Mutations in a minibinder against a Bacillaceae four helix bundle protein

The target is a four helix bundle protein from Bacillaceae: MQNKRLYLPDYHNLIVYQKAMDLVDLIKLLKVKLPSKEEQRLWKLVTSIPVRIAYGNSQFYENQKDYSLKMALNSARKVNELLLSISNERAIDQRIFQDLTGITIEICKILSRMINRETK

The starting binder: EYEKLLEFIRELDELYEEVKAEIENGDVDMEEAVDEFMDILYEAARNISRESFGVIIYIFDRKMNELYDLLEERRR

Predicted complex (target, then binder):
């Protein structure tokens, strides 16, 4: 260890947390006009993923940790569904769409492994 | 910007104090409190940088830990 860094939360090192933060950044690049309710739903779902991962990782009680991670997984699945719905109804930059759906699927896979607790 | 980050931190502090008072009075609904915190976090995610949003998430996490500790103390 060359240098002691500023304190970083335990979840900062989680690959899934970092990918969830990447997803938040990528959503800002989605330049599609959405109805106000649909846009709000998308942002709430996307935002909840990194928040639930961080909050779940810090829980003292195992059942609360499990619940938070399941909520994050559910949100990620719904983000994927919403992204597909948007792409069917509107013109979307295909590269941005592929990046969004790809990272969302990766998040789902990682969260599923964490929830199953098999050697993870 | 930095000013936006400080405003969101202030909003978190204000809600934290409201929830703390509810716990002390025995009138708290923690799921509802989390939903109210999430409203602040949603706005932050849209309006500040990734690094600043990470700070907001950290502050939220710390405040929730403090609130749950207080709730556990009250149950005793």
């Amino acid at each position: 260890m060359q240098n002691k860094r500023l304190y970083l939360p335990d979840y900062h090192n989680l690959i899934v947390y970092q990918k969830a933060m990447d997803l938040v950044d990528l959503i800002k690049l989605l330049k599609v006009k959405l109805p106000s309710k649909e846009e709000q739903r998308l942002w709430k779902l996307v935002t909840s993923i990194p928040v639930r991962i961080a909050y779940g990782n810090s829980q003292f009680y195992e059942n609360q940790k499990d619940y938070s991670l399941k909520m994050a997984l559910n949100s990620a699945r719904k983000v994927n569904e919403l992204l597909l719905s948007i792409s069917n109804e509107r013109a979307i930059d295909q590269r941005i769409f592929q990046d969004l759906t790809g990272i969302t699927i990766e998040i789902c896979k990682i969260l599923s492994r964490m929830i199953n607790r098999e050697t993870k | 910007e930095y000013e936006k980050l400080l405003e969101f931190i202030r909003e978190l502090d204000e809600l934290y104090e409201e929830v703390k008072a509810e716990i002390e009075n025995g009138d708290v609904d923690m799921e509802e409190a989390v939903d109210e915190f999430m409203d602040i976090l949603y706005e932050a995610a849209r309006n500040i940088s990734r690094e600043s949003f990470g700070v907001i998430i950290y502050i939220f996490d710390r405040k929730m830990n403090e609130l749950y500790d207080l709730l556990e103390e009250r149950r005793r």

All structures and outcomes here are computed, so the rankings describe predicted interface quality and rest on no experiment.

1. What does R46K, in the binder's second helix, do to the starting design? Predicted affinity stays about the same. Arginine rests against target W43, and lysine does too. Both have a long hydrocarbon stem ending in a positive charge, so either can plausibly cover the tryptophan ring. The starting sequence remains the working design.

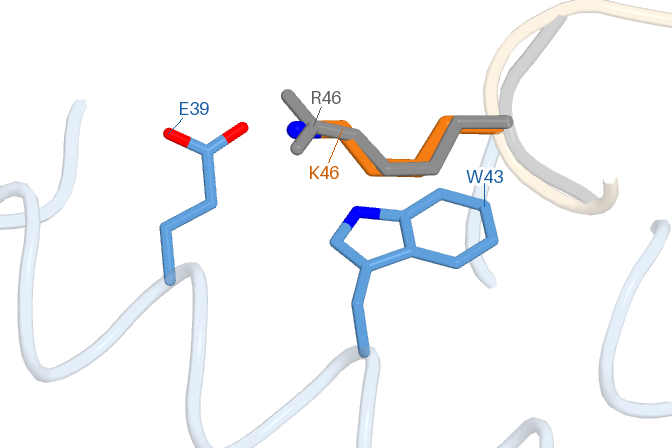
R46K beside target E39 and W43, with the old side chain gray, the new one orange and target residues blue. Throughout, dashed lines are the polar contacts of just the one model drawn; only those that persist from model to model count as bonds in the text.

2. How does A45D, one position earlier, fare? It ranks far lower and is dropped. Alanine sits against target W43 and T47, whereas the mutant cannot be placed reliably on the target, so its contacts are unknown. A likely cause is the cost of stripping water from a carboxylate to bury it where a methyl group fits.

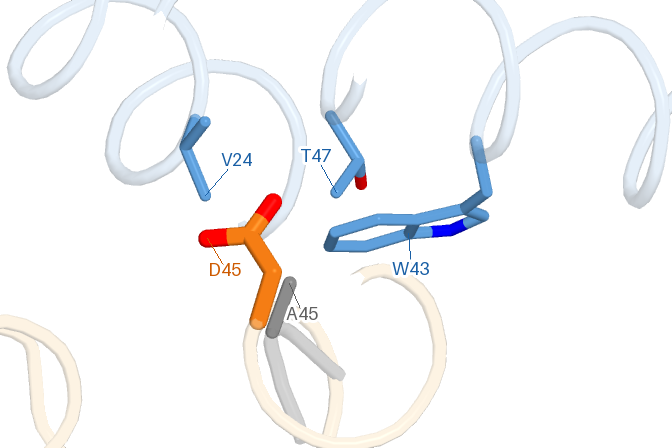
A45D laid onto the earlier design's pose, with target V24, W43 and T47.

3. What happens when R46Q removes a positive charge from the second helix? Computed binding is essentially unchanged. Glutamine still lies against target W43, suggesting that this contact needs no charge. Elsewhere, binder Y42 gains contact with target S48, and binder R50 loses its hydrogen bond to the backbone of target Q18. The mutation is not kept.

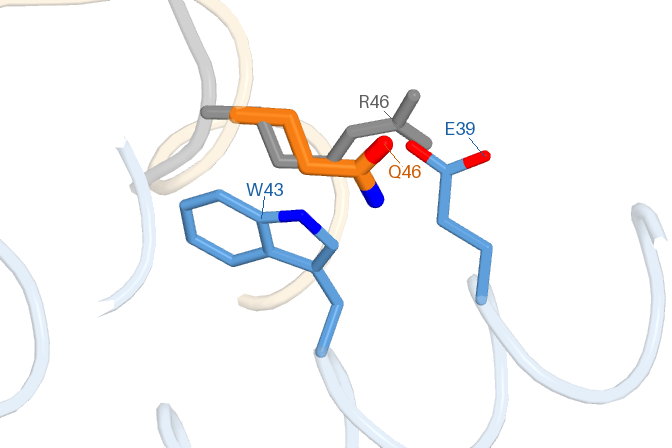
R46Q with target E39 and W43.

4. How does D61V, in the third helix, compare? Predicted affinity increases, and this mutant becomes the working design. Aspartate hydrogen-bonds to target S58, while valine settles against target A54 and Y55. That methyl group and aromatic ring probably suit a nonpolar neighbor better than a charged one. Binder N65 also gains a hydrogen bond to target Q59, although target Y55 loses its contact with binder F60 and its hydrogen bond with binder Y68.

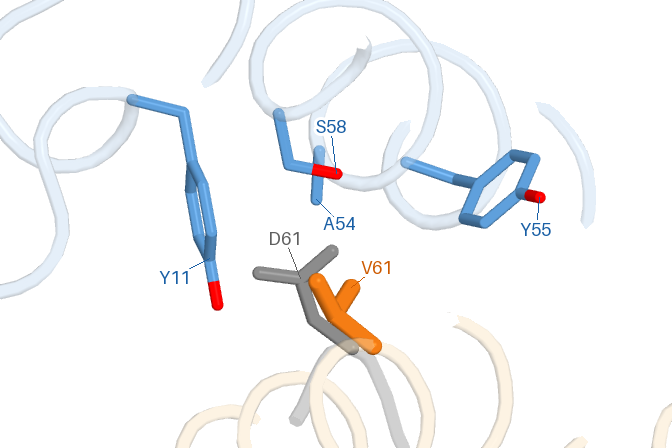
D61V with target Y11, A54, Y55 and S58.

5. With V61 in the binder, what is the effect of R46K? The mutant ranks about level with the working design. Lysine again takes over arginine's contact with target W43, as expected of a conservative exchange, and arginine stays.

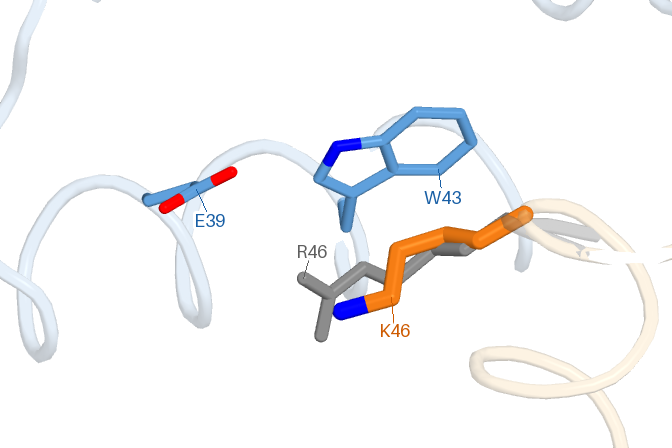
R46K near target E39 and W43.

6. Does E72N, near the end of the third helix, change anything? Predicted affinity holds steady. Binder E72 hydrogen-bonds to target Y61 in the starting design but has no persistent partner in the working design. Asparagine finds none either, so there appears to be little at stake, and glutamate is retained.

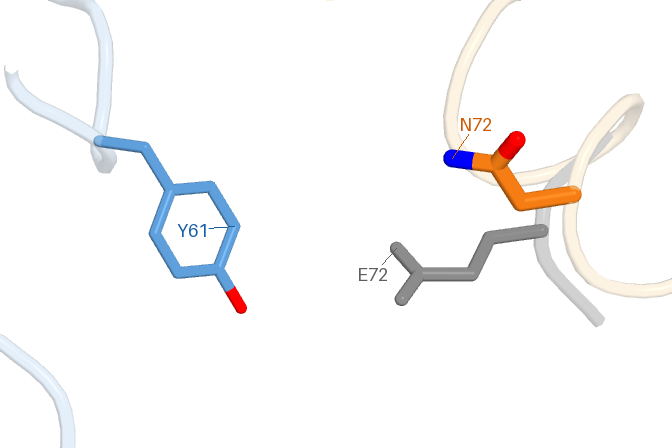
E72N with target Y61.

7. What follows when A45L enlarges a side chain in the second helix? Computed binding goes down. Leucine keeps alanine's contacts with target W43 and T47, reaches target V24 and makes a backbone hydrogen bond to target K28, but binder I57 loses touch with target M21. The extra bulk may prop the surfaces apart. Together with A45D, this suggests a site for a small, uncharged residue, and alanine stays.

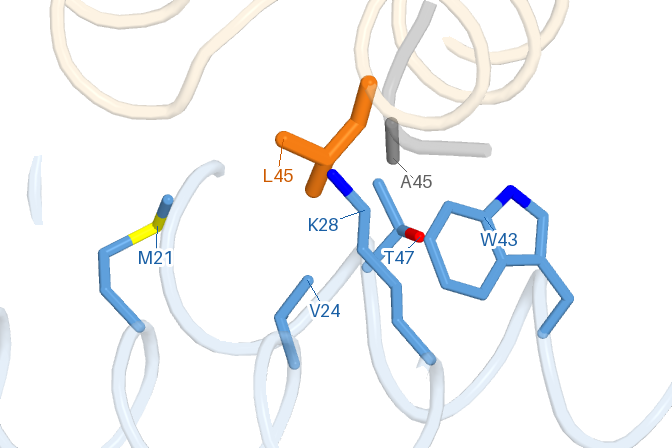
A45L among target M21, V24, K28, W43 and T47.

8. How does R46Q fare now that the binder carries V61? Its rank is about the same, and it is set aside. Glutamine preserves the contact with target W43, while binder Y42 loses its contact with target T47 at no evident cost.

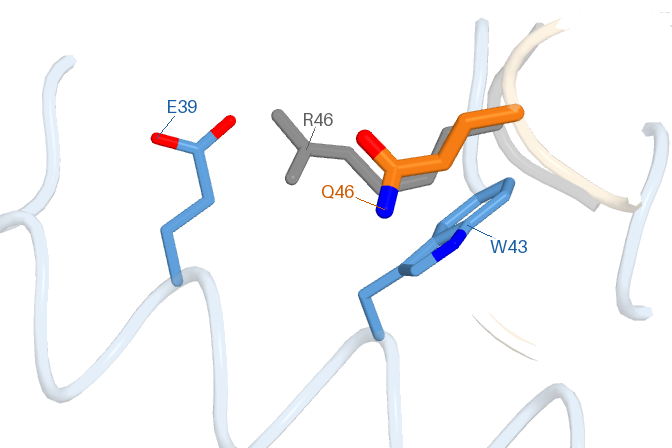
R46Q beside target E39 and W43.

9. What does F53S do in the third helix? Predicted affinity falls. Phenylalanine lies against target M21 and T47, whereas serine only grazes M21. Binder I57 also loses target Y17, though binder M38 gains target T47. A small polar side chain probably leaves unfilled the nonpolar space that the ring occupies. The working design keeps F53.

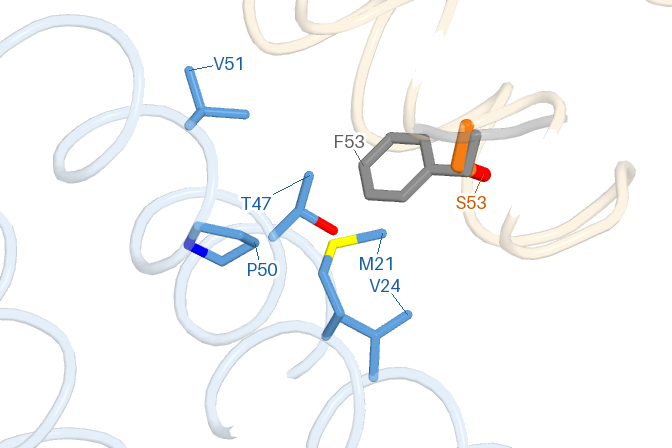
F53S with target M21, V24, T47, P50 and V51.

10. What is the result of R50L/F60K, both in the third helix? The pair is computed to be roughly neutral and is not carried forward. Binder R50 hydrogen-bonds to target Q18 and forms salt bridges with target D22 and D25. Leucine gives these up, but still presses on target M21 and D25 and adds V24. Lysine at binder position 60 touches target V51 as phenylalanine does, and binder N65 gains a hydrogen bond to target S58. The new contacts may offset the lost ones, but the mutations' separate effects are unknown.

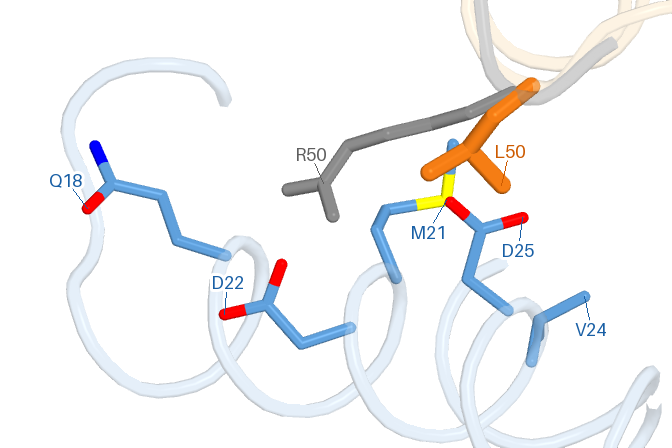
R50L with target Q18, M21, D22, V24 and D25.

11. Where does Y42T, in the second helix, rank? It ranks higher and joins the working design. Tyrosine contacts target K44 and T47; threonine keeps both and also meets target W43. Binder D35 gains a salt bridge with target K44. The compact side chain may let the helix sit more snugly, bringing these opposite charges together.

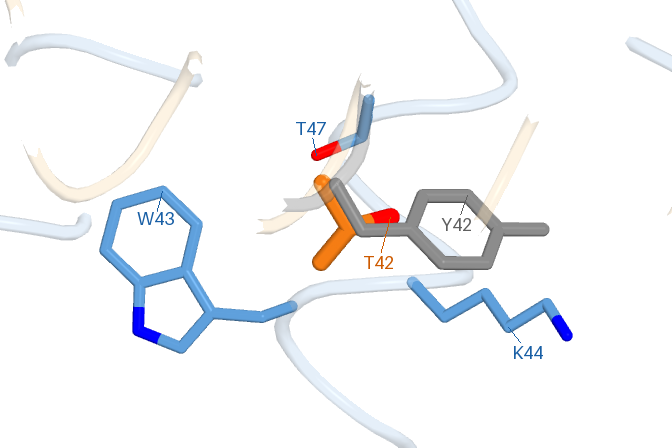
Y42T with target W43, K44 and T47.

12. What comes of adding a hydroxyl in the third helix with F53Y? The mutation is computed to be unfavorable and is discarded. Tyrosine still touches target M21 but exchanges packing on target T47 for a hydrogen bond to its backbone. Binder T42 likewise switches from packing to hydrogen bonding with target T47, and binder A45 loses target W43. Accommodating the hydroxyl seems to disturb the local fit; as with serine, a polar group appears ill suited here.

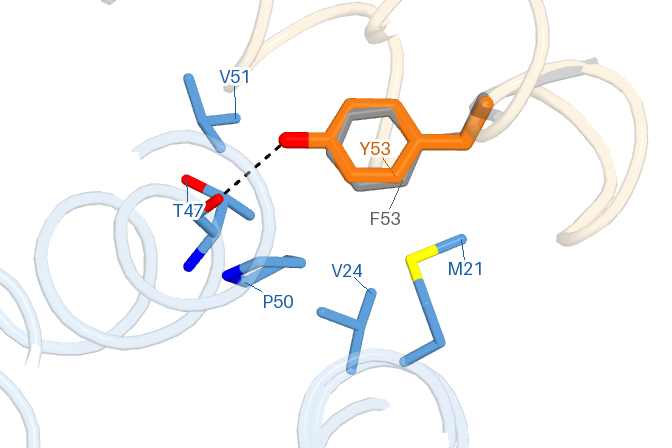
F53Y among target M21, V24, T47, P50 and V51.

13. Does K20R, in the first helix, matter? Computed binding hardly moves. Neither side chain makes a lasting contact with the target, and the charge is conserved, so the working design is left as it is.

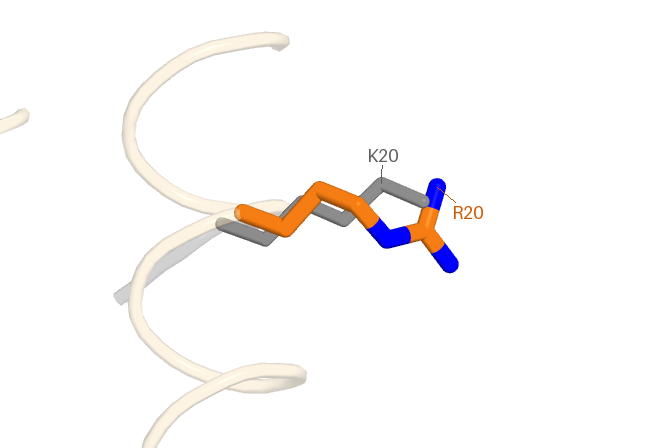
K20R, with no target residue close enough to draw.

14. How does I48Q/I57W, altering a loop and the third helix, turn out? Predicted affinity decreases, and neither mutation is kept. Binder position 48 loses its backbone hydrogen bond to target K28. Binder I57 nestles among target Y11, Y17, M21, P50 and V51, but tryptophan lies against target A54 and Y55 instead, and the binder shifts. Binder V34 and M38 now reach target Y55, while the salt bridge from binder D35 to target K44 breaks. Tryptophan may be too large for isoleucine's pocket, although the loop mutation could also be responsible.

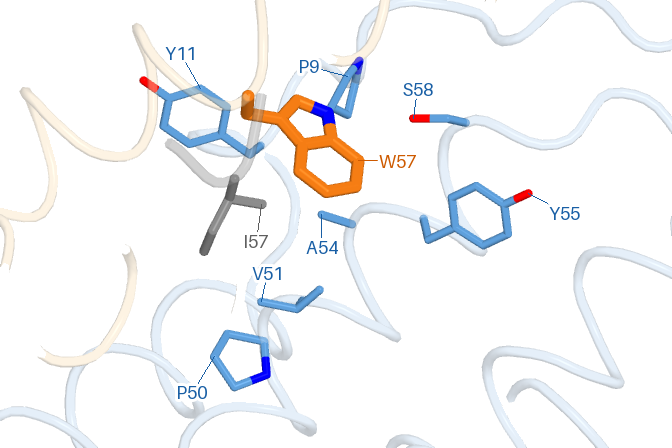
I57W with target P9, Y11, P50, V51, A54, Y55 and S58.

15. What does L41M do in the second helix? Predicted affinity is about unchanged. Leucine sits against target V51, while the more flexible methionine only brushes target T47 and V51. Binder T42 stops packing against target T47, and binder A45 loses a backbone hydrogen bond to target K28. The contacts do not explain why these losses are tolerated. Leucine stays.

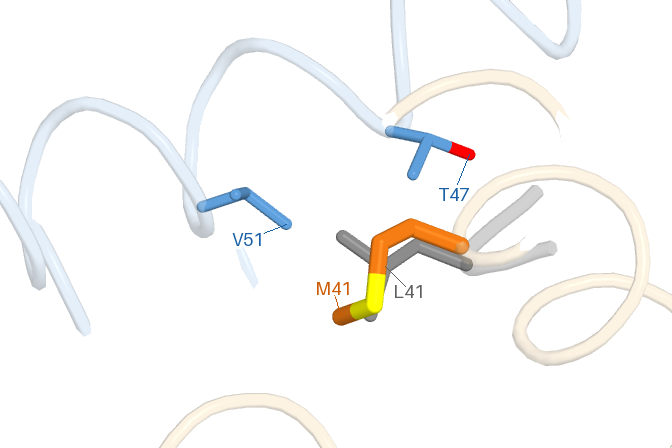
L41M with target T47 and V51.

16. How does V34F/M38L, on neighboring turns of the second helix, compare? Computed binding goes up, making this mutant the working design. Binder V34 scarcely reaches target R52, whereas phenylalanine spreads across target V51, R52 and Y55. Leucine keeps methionine's contacts with target K44, S48 and V51 and adds T47. Hydrogen bonds also form from binder E31 to target Y67 and from binder N65 to target S58. Broader nonpolar coverage around target V51 is a plausible reason, but neither mutation can be credited alone.

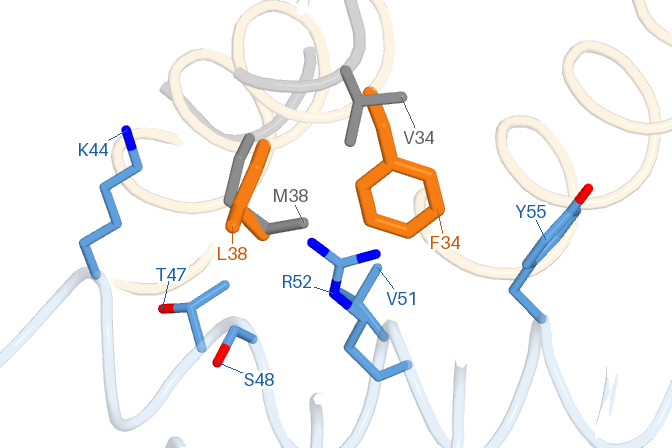
V34F/M38L with target K44, T47, S48, V51, R52 and Y55.

17. What does R46K do in a binder carrying F34, L38 and T42? It ranks about the same and is not adopted. Arginine here forms a salt bridge with target E39, which lysine trades for a hydrogen bond to target Q40. Both lean on target W43, so the choice of polar partner seems to matter little.

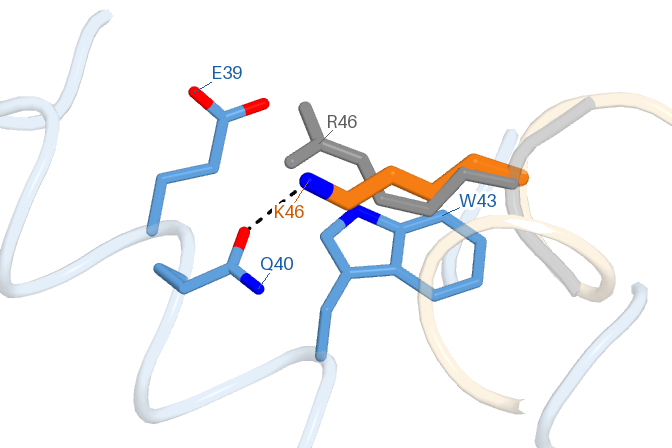
R46K with target E39, Q40 and W43.

The best design overall carries V34F/M38L/Y42T/D61V, ranks far higher than the start and has a confidently predicted interface: EYEKLLEFIRELDELYEEVKAEIENGDVDMEEAFDEFLDILTEAARNISRESFGVIIYIFVRKMNELYDLLEERRR

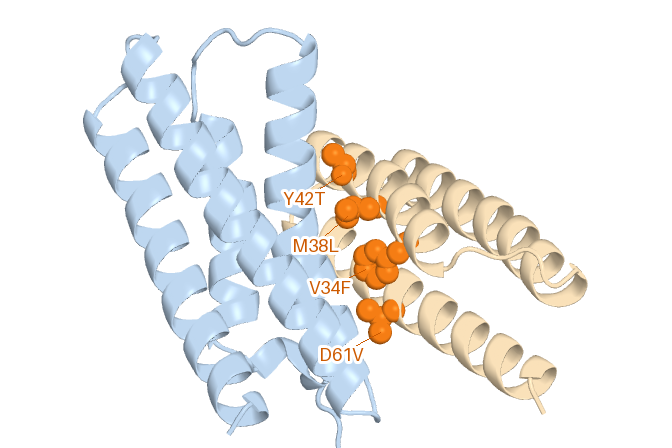
The final complex, with the target pale blue, the binder pale orange and side chains that differ from the start as orange spheres.

Against this target, the predictions favor a close-fitting, largely nonpolar face on the binder's second and third helices. On the second helix, they favor an aromatic residue at 34 together with leucine at 38 around target V51, compact threonine at 42, and small alanine at 45 beside target W43. On the third, they favor phenylalanine at 53 against target M21 and T47, and nonpolar valine at 61 against target A54 and Y55. Between these, branched I57 fills the space lined by target Y11, Y17, M21 and V51.

Polar contacts surround this face in the model: binder D35 and D39 pair with target K44, binder N65 bonds to target S58 and Q59, and binder R50 pairs with target D22 and D25, though R50L/F60K is tolerated. Binder position 46 accepts arginine, lysine or glutamine, and the mutations tried at 20, 41 and 72 make little difference. The predictions argue against negative charge or added bulk at binder position 45, against serine or tyrosine at 53, and against combining tryptophan at 57 with glutamine at 48.